Interviewer: The target is Chemosensory protein B 38b, from the melanogaster group: MIRGLVILVLALANTWATDYNALIDDEGIYVKCSEAPAGTLGPRDVFNIDNMVMHMEPEGIYVSGNMTVKLNFLPSDRISARFSVMHYERGSWQPTMFNLHSPNFCEVMFDEDQYWFKYWFRYIRNKEEIREKCLKVKDTVLVYDEFLMVLHLENVNTSNLQGRYKAVITLEAFDEHNVRRPSSLCVEIRGDLERVT

The starting nanobody, numbered sequentially along its chain, is: EVQLVESGGGLVQPGGSLTLSCAASGFTFSKANLAWYRQAPGKKRELVAFIDTDGITYYMDSVKGRFTISRDNAKNSVYLQMNSLRAEDTAVYYCAAFPQSTIQVSWGQGTLVTVSS

In silico complex, binder last:
Amino acid sequence: MIRGLVILVLALANTWATDYNALIDDEGIYVKCSEAPAGTLGPRDVFNIDNMVMHMEPEGIYVSGNMTVKLNFLPSDRISARFSVMHYERGSWQPTMFNLHSPNFCEVMFDEDQYWFKYWFRYIRNKEEIREKCLKVKDTVLVYDEFLMVLHLENVNTSNLQGRYKAVITLEAFDEHNVRRPSSLCVEIRGDLERVT
Amino acid sequence: EVQLVESGGGLVQPGGSLTLSCAASGFTFSKANLAWYRQAPGKKRELVAFIDTDGITYYMDSVKGRFTISRDNAKNSVYLQMNSLRAEDTAVYYCAAFPQSTIQVSWGQGTLVTVSS
């Protein structure tokens, strides 16, 4: 049985750090945020993922397939992205300093220094088409050749990250007058970090 | 090389105030998230407050309304104004930076704050 698994957008190494394994909840990586404002969209509202394939192996998750954009925006619209990691502590989700805001995500989607690129966007076969269209053109297909998503975090330099976490990913579109479009995407990916002994 | 140097810790009576400062170097300060953590004896290090590159802040519940985090990008410095101090605020306070071009956290050496009851 193959379960949808989740990549956490995570860290590069330093020499004092500890390794962790990411153990992702069975609900997978295509989950709408549980605590989002009314009218918030989930991933299946924005993308057709019926042709995405995922399966779990001991070394990680093999991912391949096609992801199709379902919404249409103007070329002049700005896509703002926020990537937040939250820690479950004392019965509630607490913010962490691992919070990335990209107010014009289309310009940096393929920035090789960013971990959204390293763990997801680098594996798009048709990058030049997506660089031009971003996520703004309905029926655009993001084509993924098979790749391995490794669920192992090396050399994390924070003192003891063991625990329960969620990644929250928000996309918002703004028109050329900075007025927010009603379509907001929120994706929530829950899991655990376990120290490697 | 990244450096974070805290200052401003000391002994203070309950209800008093302190300002912690952290001078940073070795990275593009304006593109980093900055935070203050604290660690009391026998306890785990905990996030007190952070401020992102847009100036949006977070505070742990026990310090909301008493503590204020701020940044001065021209001086490469982050501050923690601590008012109405309580005995439970006694800890070593650490400055931390998260440069968004890498997800490695940089830590200062810490400054001790003691609130005598």

Designer: Every structure and binding outcome here is computed, not measured.

Interviewer: In the binder's CDR1, N33 hydrogen-bonds to the backbone of target M97 and N99, and A35 rests against M97. Does N33M+A35I weaken the predicted interaction?

Designer: Yes, greatly, and no reliable pose emerges. Losing those bonds or crowding M97 could be responsible.

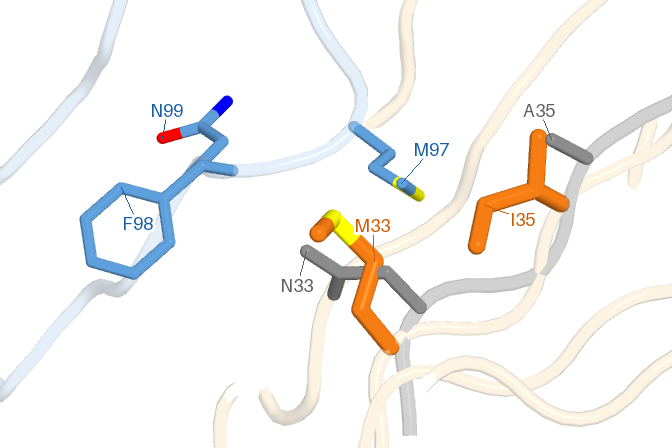
N33M+A35I by target M97, F98 and N99, with old side chains gray, new ones orange and target residues blue. Here and below, any dashes link polar atoms that lie close in one sampled model; some don't hold up in repeat predictions, and the text doesn't count them.

Interviewer: In CDR3, Q104 grazes target A11, N155 and N157, while V105 contacts target F98 and bonds through its backbone to N157. Does Q104L+V105T outperform the running best?

Designer: No, it is predicted to underperform badly, with no dependable pose. Threonine may be too polar beside target F98, or position 104 may need a polar group.

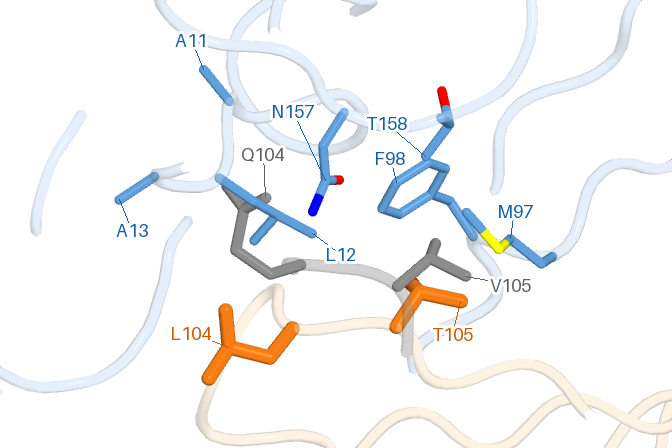
Q104L+V105T near target A11, F98 and N157.

Interviewer: The binder's own F98 sits against target M97, F98 and L100. Is F98Y+Q104S, which also replaces that lightly engaged glutamine, a stronger binder?

Designer: No, it is modelled as much weaker and cannot be placed with confidence. Burying a hydroxyl in that greasy patch could be costly, though serine may share the blame.

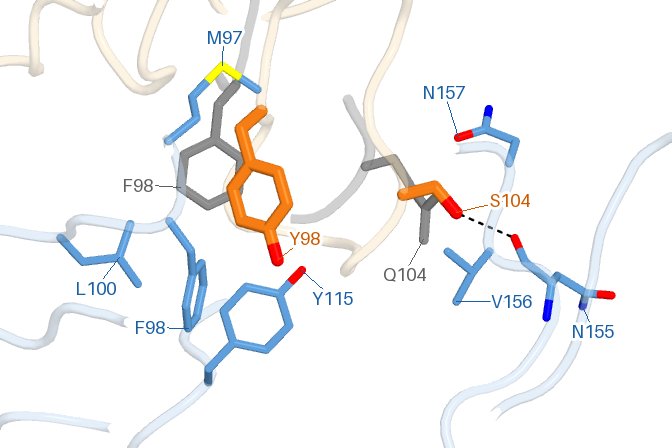
F98Y+Q104S near target M97, F98, L100 and N157.

Interviewer: F50 in CDR2 covers target P95, T96 and M97. Q100 in CDR3 bonds to the backbone of target N99 and touches L100. Is F50N+Q100L an upgrade or a downgrade?

Designer: A large predicted downgrade, with no trustworthy pose. Giving up both an aromatic surface and a bonding amide probably costs too much.

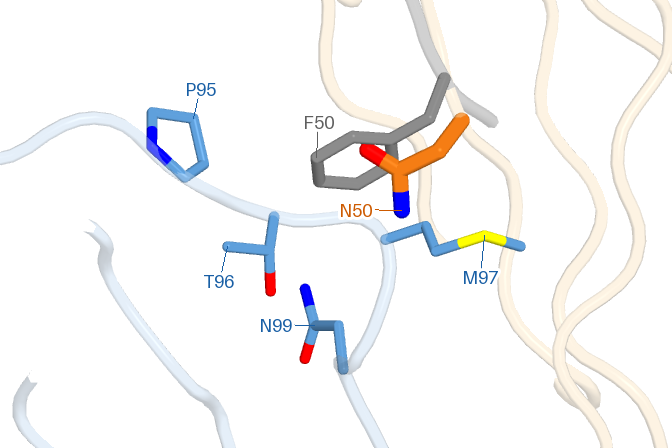
F50N beside target P95, T96, M97 and N99.

Interviewer: S101 in CDR3 only brushes target D113. With binder F98 and Q104 changing too, evaluate F98L+S101G+Q104N: better, worse or equivalent?

Designer: A better binder in the prediction, and it becomes the running best. L98 still contacts target M97 and F98, G101's backbone bonds to target Y115, and N104 lies against target N157, bonding to its backbone. Binder I103 leaves Y115. Glycine's flexibility and the shorter amide may help seat the loop, but no single swap can claim the gain.

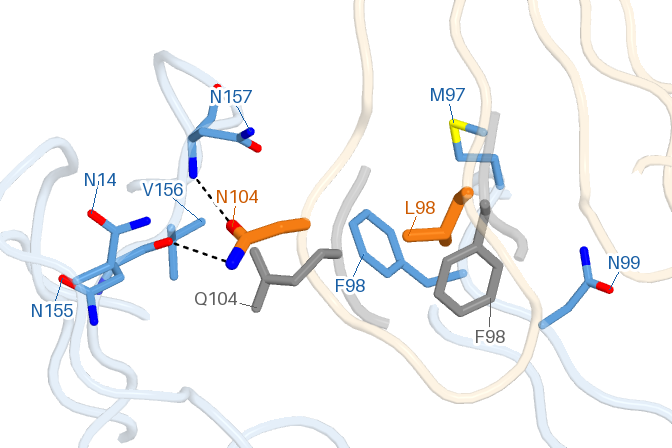
F98L+Q104N near target M97, F98 and N157.

Interviewer: If G101N replaces that glycine bonded to target Y115, does the binder hold on any differently?

Designer: Not really; predicted binding is about the same, so glycine stays. N101 only skims Y115, while framework E46 gains a salt bridge to target R90, perhaps compensating.

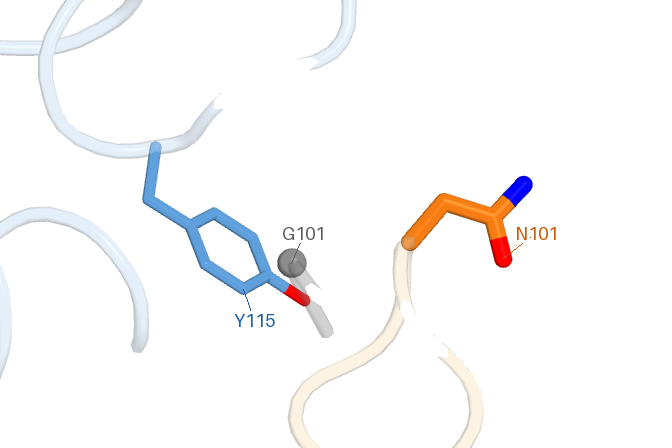
G101N beside target Y115, with the old binder laid onto the new pose.

Interviewer: T102 in CDR3 bonds through its backbone to target Y115. Does T102R weaken the interaction?

Designer: No, the modelled interaction tightens, and R102 is carried forward. The backbone bond persists, while binder K31 gains a salt bridge to target D113 and binder Q100 settles against that aspartate. Arginine forms no salt bridge itself, so its benefit may be indirect.

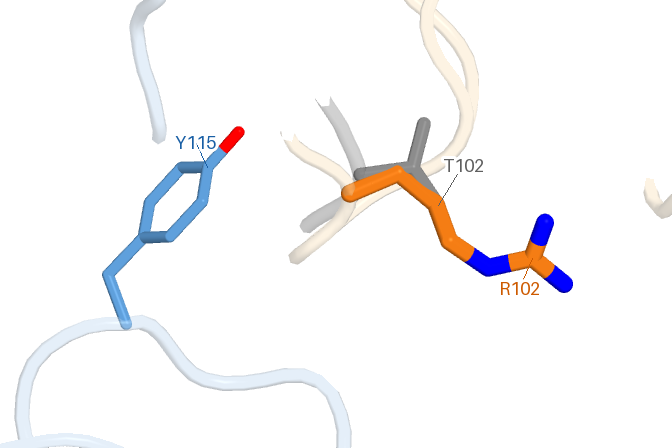
T102R beside target Y115.

Interviewer: Binder N33 now bonds to the side chain of target N99 as well as the backbone of M97 and N99. Does N33S outperform the running best?

Designer: No, it underperforms in the prediction. Serine hardly reaches either residue, and the new contacts with target D113 disappear. It is polar, but probably too short to replace the amide.

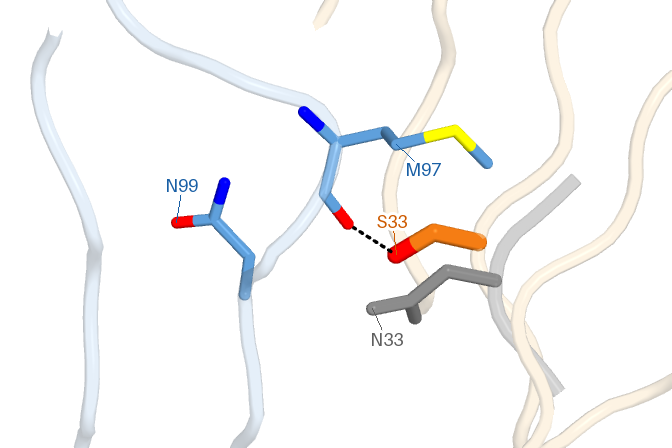
N33S beside target M97 and N99.

Interviewer: L34 in CDR1 grazes target M97, while the backbones of G101 and R102 now bond to target K118 and Y115, respectively. Is L34M+G101N+R102S a stronger binder?

Designer: No, it is computed to be weaker. M34 stays marginal and N101 bonds to target D113 and Y115, but S102 loses its bond. Binder K31 and Q100 lose contacts with D113, and V105 with target F98. The loop may be rearranging at its neighbours' expense.

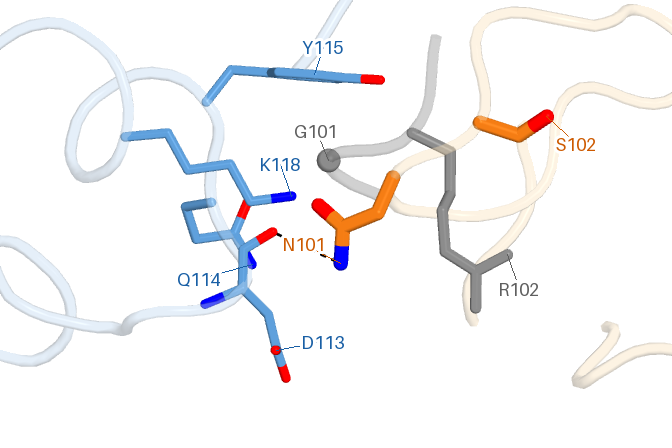
G101N+R102S near target D113, Q114, Y115 and K118.

Interviewer: T57 in CDR2 has no steady target contact. Combined with two of those swaps as L34M+T57P+R102S, is it an upgrade or a downgrade?

Designer: Neither; a predicted sideways move, and it is not kept. P57 remains uninvolved and S102 retains the backbone bond to target Y115. Binder Y58 gains a bond to target N99 as V105 leaves target F98. This hints that G101N hurts the previous design, although the proline clouds the comparison.

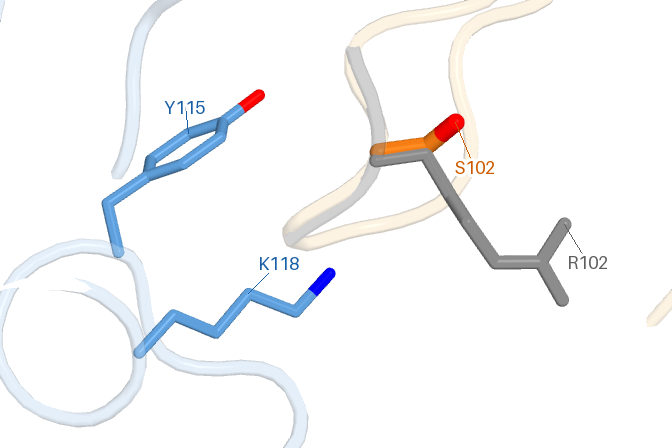
R102S near target Y115 and K118.

Interviewer: I103 in CDR3 now leans on target L153. Changing it along with the hydrogen-bonding N33 and marginal L34 gives N33Y+L34W+I103Y. Better, worse or equivalent?

Designer: A far worse binder, as modelled. Y103 contacts target L153 and V156 and bonds to E154's backbone, while W34 stays peripheral. Y33 touches target L100 but makes none of asparagine's bonds, and binder Q100 and V105 lose packing. Those losses plausibly outweigh the added contacts.

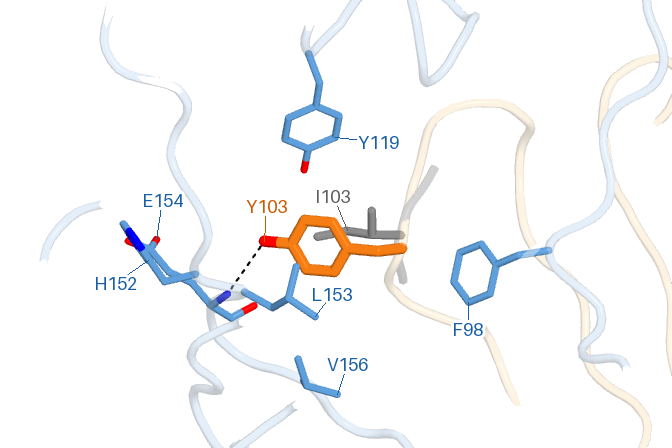
I103Y near target L153, E154 and V156.

Interviewer: A96 in CDR3 scarcely meets target M97. If N33H+A96F+R102M replaces it and the hydrogen-bonded N33 and R102, does the binder hold on any differently?

Designer: Yes, it is predicted to lose much of its hold, leaving no credible pose. Histidine may not reproduce asparagine's bonding, and phenylalanine may crowd M97.

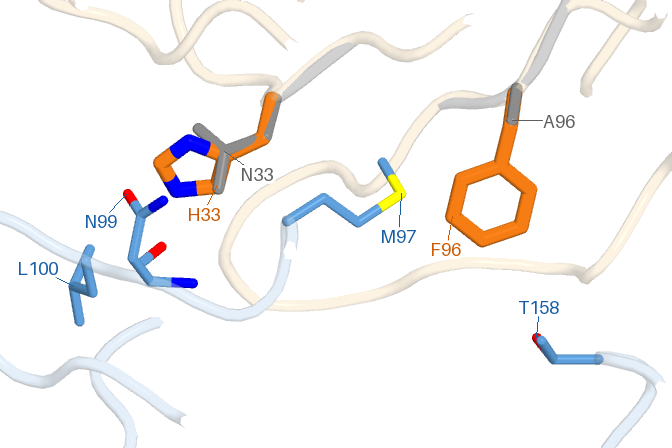
N33H+A96F laid onto the earlier design's pose, near target M97, N99, L100 and T158.

Interviewer: Binder V105 still contacts target F98 and bonds to N157, and L34 only brushes target M97. Does L34M+V105F weaken the interaction?

Designer: No, the predicted interaction tightens, making this the running best. F105 keeps the backbone bond and spans target M97, F98 and T158. Binder N33 gains packing against M97 as Y37 loses it, framework D61 pairs with target R90, and W107 meets target W16. The ring plausibly fills this largely nonpolar patch better. M34 remains marginal, but its contribution cannot be separated out.

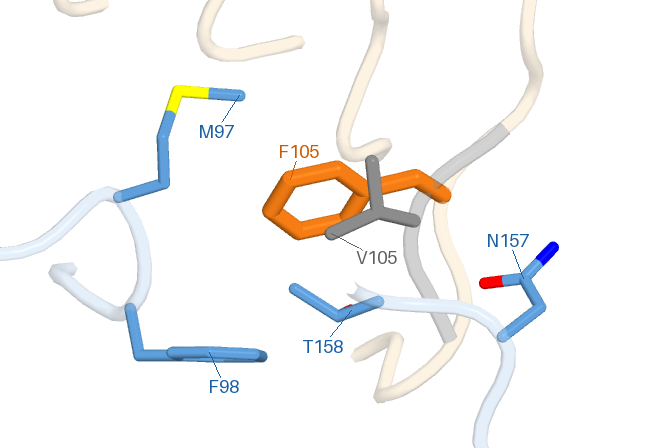
V105F by target M97, F98, N157 and T158.

Interviewer: G101I+R102W+F105Y alters that ring and the residues whose backbones bond to target K118 and Y115. Does it outperform the running best?

Designer: No, it falls far short in the prediction. W102 and Y105 preserve their predecessors' contacts, but I101 presses against Y115 and K118 without glycine's bond. Binder D61 and W107 lose their contacts too. A bulky, branched residue at 101 may displace the loop.

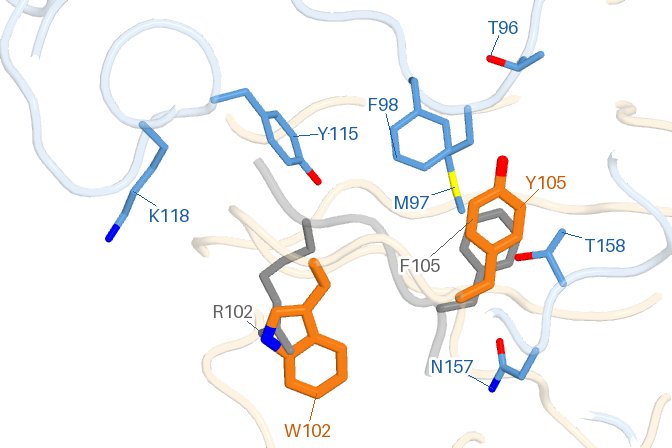
F105Y+R102W near target M97, F98, Y115 and T158.

Interviewer: Binder F50 still covers target P95 through M97, Q100 touches target L100 and bonds to D113, and R102 bonds to target Y115. Is F50Y+Q100Y+R102S an upgrade or a downgrade?

Designer: A steep computed downgrade. Y50 abandons its patch to bond with target N99, Y100 bonds to target D111 and Q114, and S102 keeps the backbone bond. Binder K31, D54 and D61 lose their salt bridges, though D52 gains one to target R82. The new hydroxyls may draw the binder into a poorer fit.

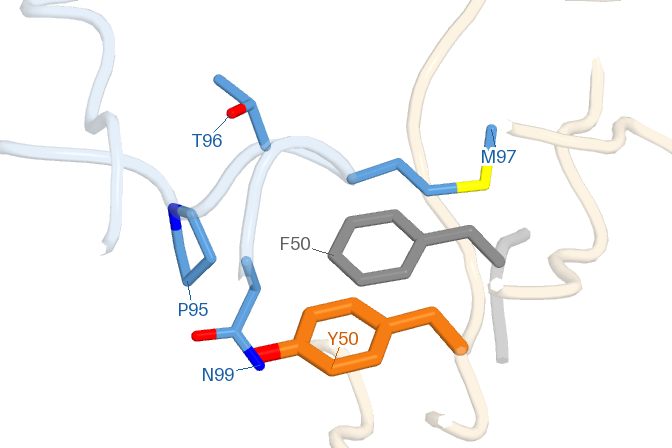
F50Y beside target P95, T96, M97 and N99.

Interviewer: Binder G101 has its backbone bond to target K118. How does G101L alone rate: better, worse or equivalent?

Designer: Far worse in predicted binding. Leucine contacts target D113, Q114 and Y115, but the K118 bond goes, as do K31's salt bridge and Q100's packing with D113. This suggests that hydrophobic bulk here disrupts the surrounding polar contacts.

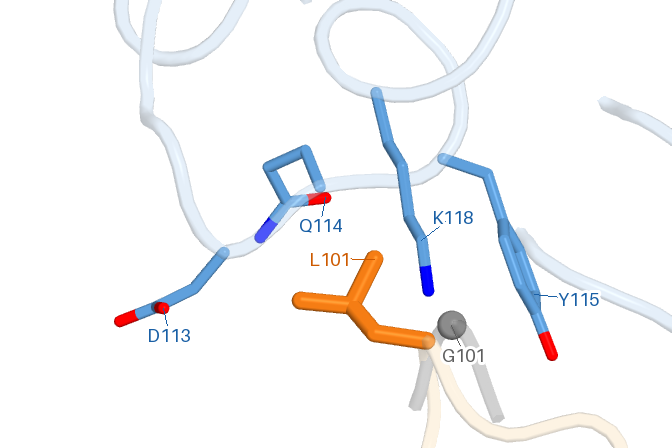
G101L near target D113, Q114, Y115 and K118.

Interviewer: Which design is best overall?

Designer: L34M+F98L+S101G+T102R+Q104N+V105F, which has a confidently modelled interface and is predicted to bind far better than the start: EVQLVESGGGLVQPGGSLTLSCAASGFTFSKANMAWYRQAPGKKRELVAFIDTDGITYYMDSVKGRFTISRDNAKNSVYLQMNSLRAEDTAVYYCAALPQGRINFSWGQGTLVTVSS

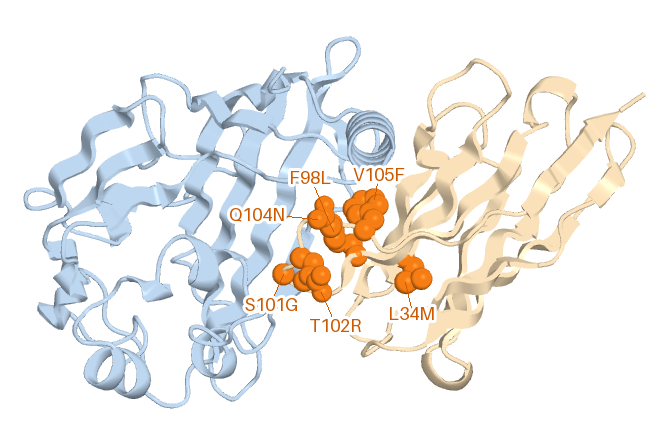
The final complex, with the target pale blue, the binder pale orange and side chains that differ from the start as orange spheres.

Interviewer: What does this target want from a binder?

Designer: The predictions favor nonpolar cover for target P95, M97 and F98, supplied by binder A35, F50, L98 and F105. They also favor amides that bond to the target's backbone: N33 at M97 and N99, and N104 at N155 and N157. Glycine at 101 and arginine at 102 suit the stretch facing target Y115 and K118, although asparagine and serine, respectively, are tolerated in some settings. Binder K31, D54 and D61 add salt bridges to target D113, R82 and R90.

They disfavor replacing N33 or putting hydrophobic bulk at 101. Designs that add a hydroxyl at binder 50, 98 or 105 also fare poorly, though always alongside other swaps. New contacts seem to count for little when they cost the established ones.